# Tuning a minibinder against a DUF3783 protein

The target is the DUF3783 domain-containing protein from Fournierella sp.

Target sequence: MKARIHPAAPIALVWNFTPETSGWPALAAACKEAGLELRQVGSAEAGVNVGRLCGIPGSSDAALLLHLEPDAYPPALILYGLAEPALDRLLAALRGSGVRLPLKAVVTPTNQKWPLCELLAELTAERQALENPGS

Starting minibinder: QPYSFTVYEDEEGRLVLEIRRDPSPSALAEAIRRVSAFLERRGEPELAERMKRWLIREYGPAFQ

Backbone model:
Amino acid sequence: MKARIHPAAPIALVWNFTPETSGWPALAAACKEAGLELRQVGSAEAGVNVGRLCGIPGSSDAALLLHLEPDAYPPALILYGLAEPALDRLLAALRGSGVRLPLKAVVTPTNQKWPLCELLAELTAERQALENPGS
Amino acid sequence: QPYSFTVYEDEEGRLVLEIRRDPSPSALAEAIRRVSAFLERRGEPELAERMKRWLIREYGPAFQ
């Protein structure tokens, strides 16, 4: 049953980055200033489509648990719900803080249908291609 | 790298897929079949196809 339809609140999903990771306070502070709910996602969420993880209406509850080791992909930050100026400010704050988040993406109508593991794999491949452009 | 793929249904009716590094690998094809069938039954055919492609992409060269 769909109890109501409303836009999802702004959210930041973070992979392979925990409260014990160096830079967590800076990430948490930047997200709080931006009005983002910061949510850790791990192996239990890797098989869930990104839109469902962000609370976007229209999908049934996930029924697949994918136990994937956190080191399968580099640390990643996935952002939903920020207007471009707020996004730019957030990214500038993270650069200034020195937090290491090699993978970053915004959620789009296209990638919100992807399971998290697919998005992480695409971001990893894109980063590797930029580091090895020799083709 | 060899991997094992363990598939089971938990007490809450969720399908669990575990992927672990393992010297004695198990069949990727059966894991793909079970995950795809489960997600299709639950009304998630697009997710089923994407999970299949992801599994083949990430693990296929090691086990095909």

Every structure, gain, loss and neutral result here is a computational estimate, not a measurement.

## 1. What does R21M do?

Prediction: R21M is predicted to be harmful. Arg21, in a binder loop, only grazes the target's Asp71, and methionine finds no lasting contact. The positive charge may offer a loose attraction to the aspartate that a neutral side chain cannot. The starting design remains the current lead.

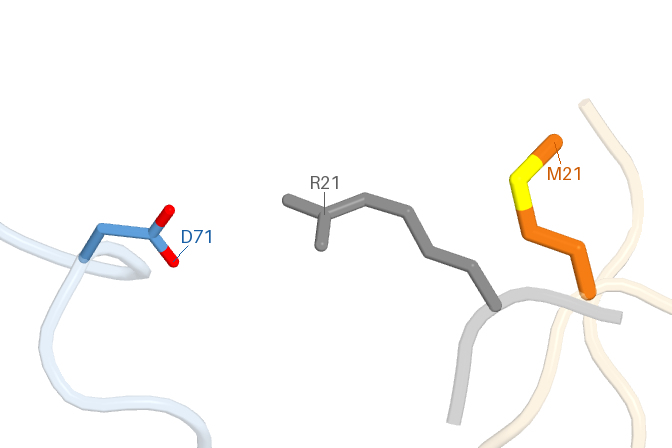
R21M beside target Asp71, with the old side chain in gray, the new one in orange and target residues in blue. Throughout, dashed lines are the polar contacts of just the one model drawn; a bond that most other predictions lack is treated as absent in the text.

## 2. How does L17R+E18K fare?

Prediction: L17R+E18K is a large predicted loss. Both positions lie on the binder's second strand. Leu17 makes backbone hydrogen bonds with the target's Leu65 and His67 and rests against its Leu66, while Glu18 hydrogen-bonds to that same histidine. The candidate cannot be placed reliably on the target. A charge beside Leu66 is plausibly costly, but the two mutations cannot be separated.

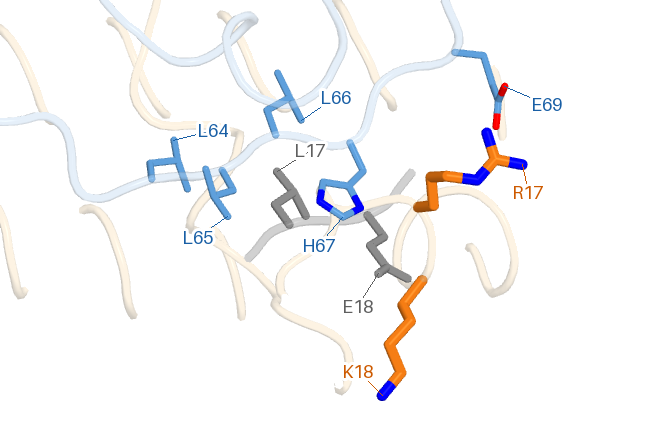
L17R+E18K overlaid on the earlier design's pose, with target Leu64 to His67 and Glu69.

## 3. What happens with L17Y?

Prediction: With L17Y, predicted affinity falls sharply. No dependable bound structure emerges, and this time position 17 alone is responsible. Tyrosine could in principle make the same backbone bonds as leucine, so the side chain is the likely problem. The space beside the target's Leu66 seems to suit leucine's compact, branched shape.

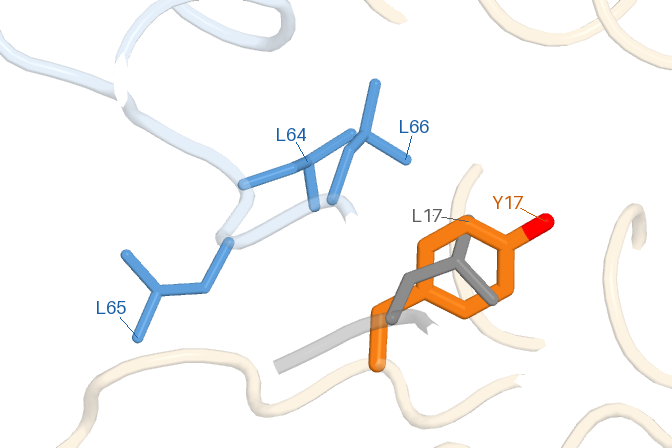
L17Y with target Leu64, Leu65 and Leu66.

## 4. Does M51I change anything?

Prediction: M51I is predicted to be harmless, though no improvement. Met51, on the binder's second helix, nestles against the target's Leu64, Pro115 and Cys117. The shorter isoleucine lets go of Cys117 but keeps the others, which suggests that covering this hydrophobic patch matters more than reaching the cysteine. The current lead keeps Met51.

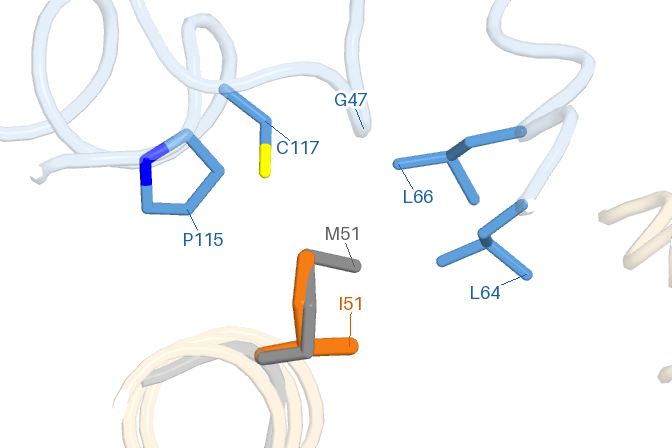
M51I among target Leu64, Leu66, Pro115 and Cys117.

## 5. Where does I19S+R50N land?

Prediction: I19S+R50N is predicted to impair binding severely. On the binder's second strand, Ile19 touches the target's Leu66 and shares a backbone bond with its His67; serine holds neither. On the second helix, Arg50 lies across target Trp114, Pro115 and Glu118, forming a salt bridge with the glutamate, whereas asparagine reaches only the proline. Binder Arg14, Val16 and Phe38 also shed contacts, although Met51 gains one. Either mutation could be responsible.

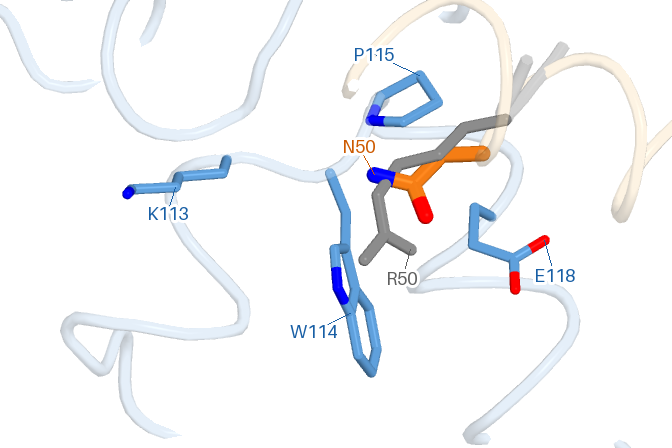
R50N with target Trp114, Pro115 and Glu118.

## 6. What comes of S4G+L47R?

Prediction: S4G+L47R is a predicted gain. Binder position 4, in a loop, has no stable target contact before or after. On the second helix, Leu47 leans on the target's Pro115. Arginine instead reaches a polar loop region of the target, forming a salt bridge with Asp61, touching Ser60 and hydrogen-bonding to the backbones of Gly47 and Asp61.

The binder's Arg42 now pairs with Asp61 too, although its Glu44 sits close to that like charge. The new polar network is the likeliest source of the gain, but neither mutation is tested alone. This candidate becomes the current lead.

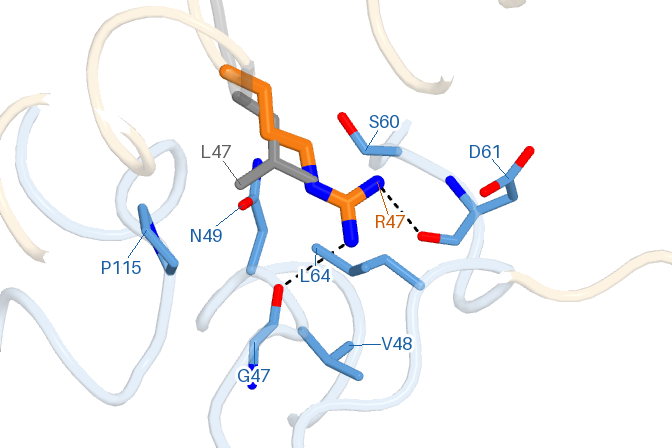
L47R with target Gly47, Ser60, Asp61 and Pro115.

## 7. What is the effect of I19K+L39F?

Prediction: Predicted affinity drops steeply with I19K+L39F. Lysine at binder position 19 gives up isoleucine's hold on the target's Leu66 and His67. On the first helix, phenylalanine keeps Leu39's contact with target Leu64 and adds Ala62. Meanwhile, binder Leu17 loses its backbone bond to His67, and Arg47 its salt bridge to Asp61. The new charge, the extra bulk or both may be shifting the fit.

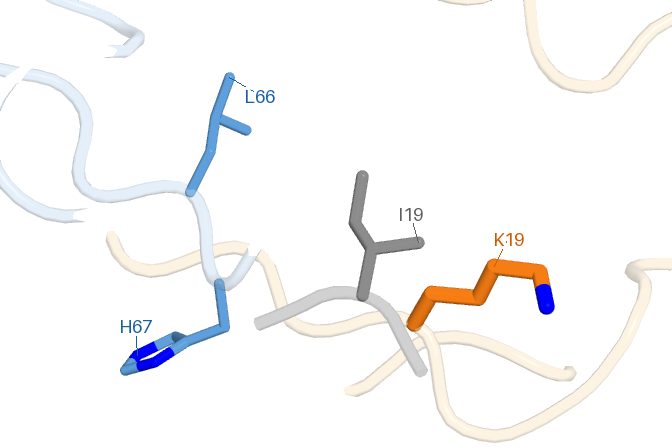
I19K beside target Leu66 and His67.

## 8. How does L15K+L17M turn out?

Prediction: L15K+L17M is predicted to be very harmful, leaving the binding arrangement uncertain. In the current lead, these two leucines pair their backbone with the target's Ala63, Leu65 and His67, while their side chains meet its Leu64 and Leu66. Lysine brings charge to that greasy surface, and methionine lacks leucine's branching. Either could unsettle the strand pairing.

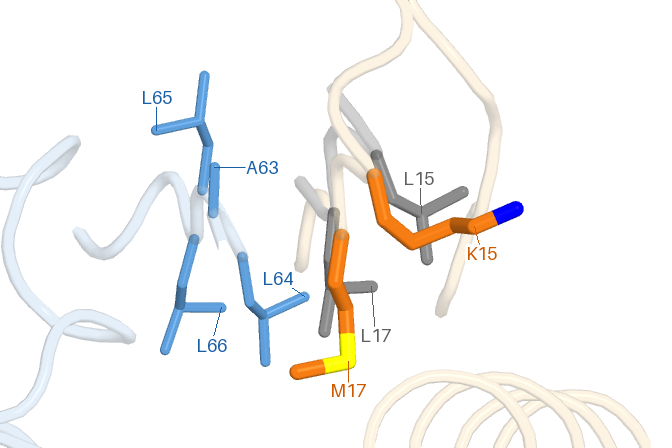
L15K+L17M along target Ala63, Leu64, Leu65 and Leu66.

## 9. What does E18H bring?

Prediction: E18H is predicted to improve binding. In the current lead, the binder's Glu18 rests against the target's His67 without the hydrogen bond it had at the start. Histidine touches the same residue. A ring may sit better against another ring, though the contacts alone do not explain the gain. The candidate takes over as the current lead.

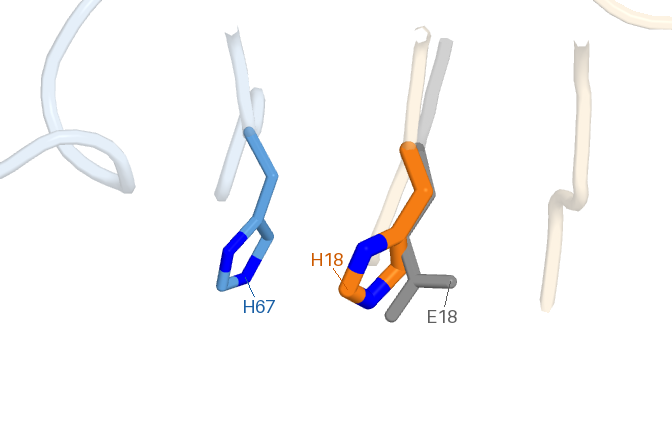
E18H next to target His67.

## 10. Does V7L+K52R make a difference?

Prediction: V7L+K52R brings a predicted loss. Position 7 is on the binder's first strand and position 52 on its second helix. Neither engages the target consistently, before or after, so the interface contacts offer no explanation. The current lead stays.

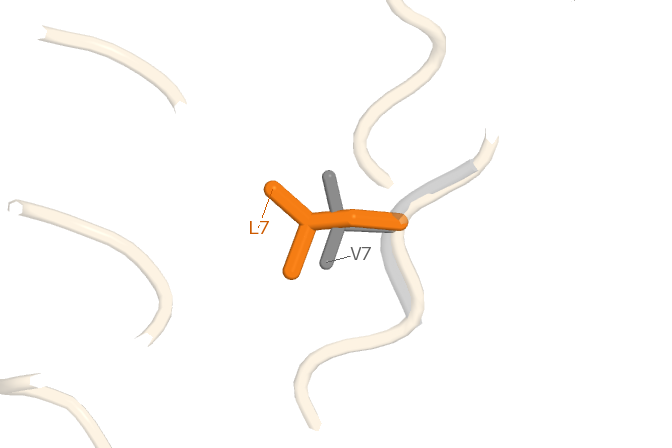
V7L, with no target residue near enough to draw.

## 11. What follows from W54F+E58M?

Prediction: W54F+E58M is predicted to impair binding greatly, and no trustworthy complex results. Trp54, on the binder's second helix, sits against the target's Leu66, Leu68 and Cys117, with hydrogen bonds to Tyr73 and the Cys117 backbone. A turn along, binder Glu58 also bonds to Tyr73. Phenylalanine is smaller than tryptophan and lacks its ring NH, while methionine is a poor hydrogen-bond partner. The loss of these polar links may be to blame, though each mutation's share is unknown.

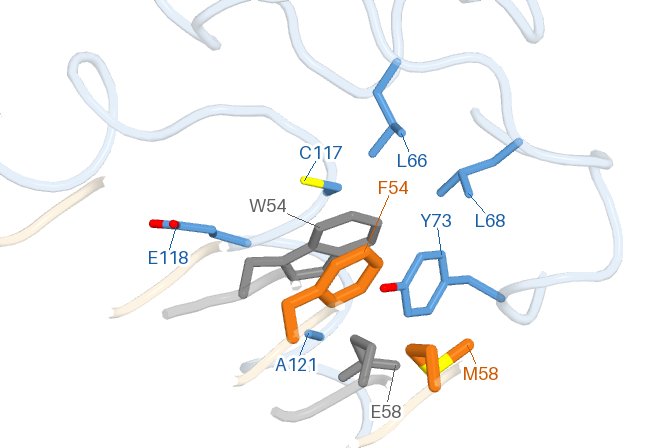
W54F+E58M with target Leu66, Leu68, Tyr73 and Cys117.

## 12. What about E58V?

Prediction: E58V on its own is a large predicted loss. Valine only brushes the target's Tyr73 and cannot accept a hydrogen bond from its hydroxyl as glutamate does. Farther off, binder Ile19 slips from target Leu68, and Arg47 from Ser60. The bond to Tyr73 appears to help seat the helix, which also fits the previous candidate's result.

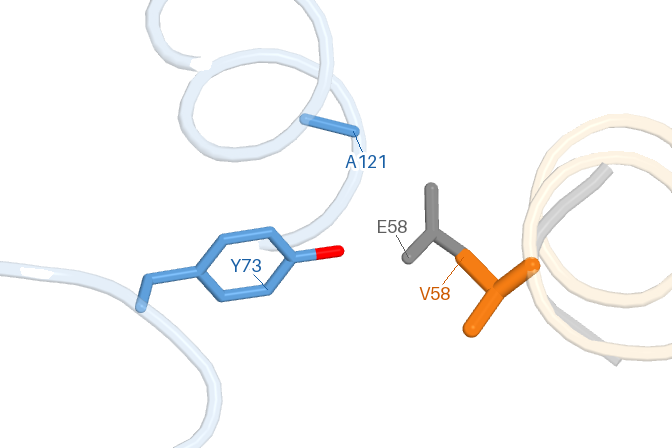
E58V with target Tyr73 and Ala121.

## 13. How does F38E+R57L perform?

Prediction: Predicted affinity plunges with F38E+R57L, and the candidate's position on the target is unclear. Phe38, on the binder's first helix, covers the target's Ala63. Arg57, on the second, touches target Ala121 and forms a salt bridge with Glu122. One mutation puts a charge at a nonpolar contact and the other removes a paired charge, so both are plausible causes.

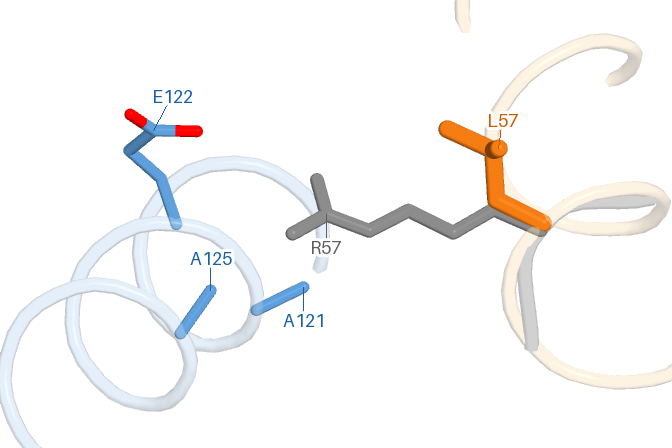
R57L near target Ala121, Glu122 and Ala125.

## 14. What is the outcome of R50F?

Prediction: R50F is predicted to be strongly harmful. Phenylalanine still touches the target's Trp114, Pro115 and Glu118, but cannot form arginine's salt bridge. Binder Arg53 and Arg57 pair with Glu118 instead, evidently without making up the difference. Charge at this exact position seems to matter, in keeping with the earlier asparagine candidate.

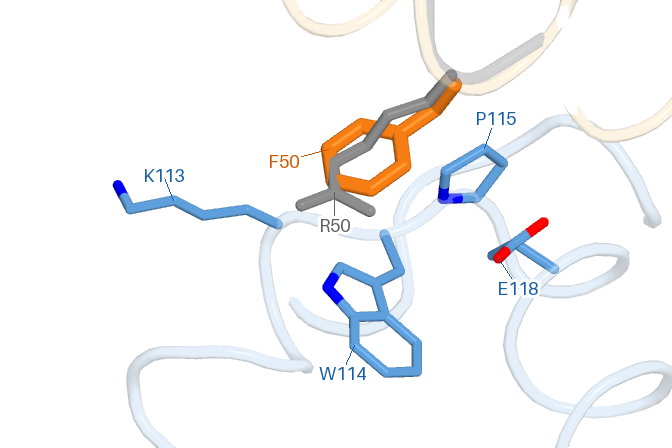
R50F against target Trp114, Pro115 and Glu118.

## 15. What does V7L+P23V do?

Prediction: V7L+P23V is predicted to be helpful. Neither position 7 on the binder's first strand nor position 23 in a loop holds a target contact, before or after. Binder Ile19 even loses touch with the target's Leu66, His67 and Leu68, so the contacts do not account for the gain.

V7L also appeared in a predicted loss alongside K52R, which hints that its partner matters, but it is never tested alone. Both mutations enter the current lead.

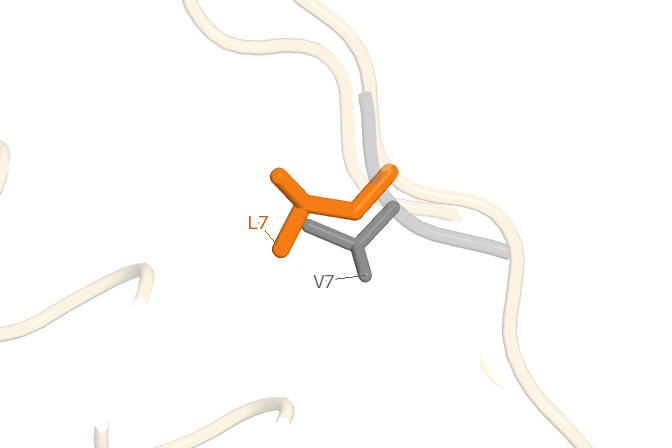
V7L, with no target residue within drawing range.

## 16. What results from R50I+R57K?

Prediction: With R50I+R57K, predicted affinity falls. Isoleucine at binder position 50 keeps contact with the target's Pro115 and Glu118 but loses Trp114 and the salt bridge. Lysine at 57 pairs with Glu118, abandoning arginine's links to target Ala121 and Glu122. Binder Arg42 and Arg47 also lose their salt bridges to Asp61, while Trp54 gains packing against Tyr73. The thinner charge network probably explains the loss, though neither mutation is isolated. The current lead stands.

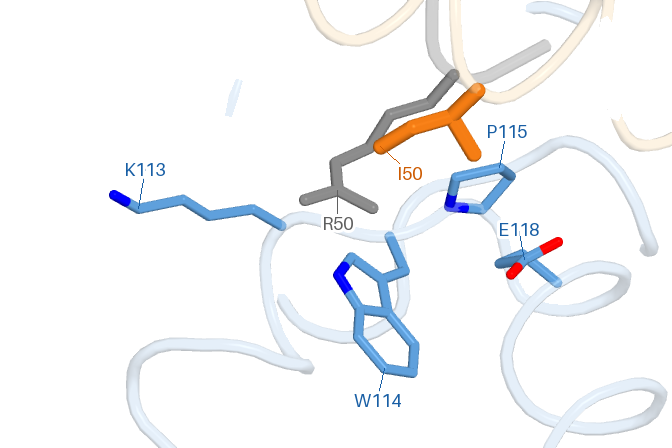
R50I with target Trp114, Pro115 and Glu118.

## What the predictions favor

The best design is candidate 15, carrying S4G+V7L+E18H+P23V+L47R. Its modelled interface is confident, and it is predicted to bind far better than the start.

Final sequence: QPYGFTLYEDEEGRLVLHIRRDVSPSALAEAIRRVSAFLERRGEPERAERMKRWLIREYGPAFQ

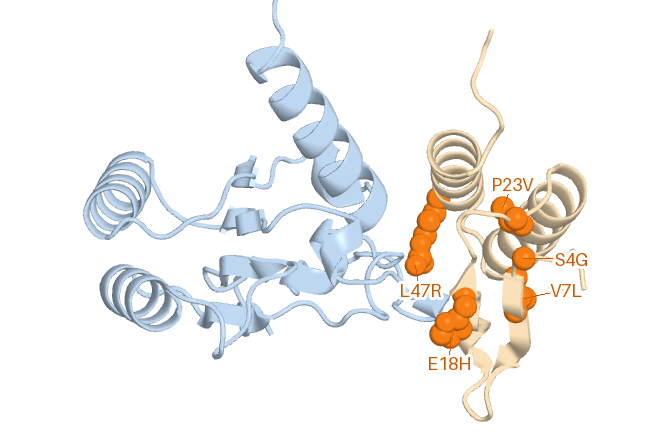
The final complex, with the target in pale blue, the binder in pale orange and side chains that differ from the start as orange spheres.

The predictions favor a binder strand paired with the target's Ala63 to His67, with leucines at binder positions 15 and 17 meeting target Leu64 and Leu66. At position 18, histidine does better than glutamate beside the target's His67.

On the second helix, they favor a hydrophobic residue at 51, either methionine or isoleucine, and tryptophan at 54 for both packing and hydrogen bonding. Glu58 supplies a partner for the target's Tyr73. Around this core, binder arginines meet target acids: Arg42 and Arg47 at Asp61, Arg50 at Glu118 and Arg57 at Glu122.

The clearest changes to avoid, each tested alone, are tyrosine at binder position 17, phenylalanine at 50, valine at 58 and, less severely, methionine at 21. Paired mutations also caution against charges at 15, 17 and 38, polar residues at 19, and replacing Trp54 or Arg57.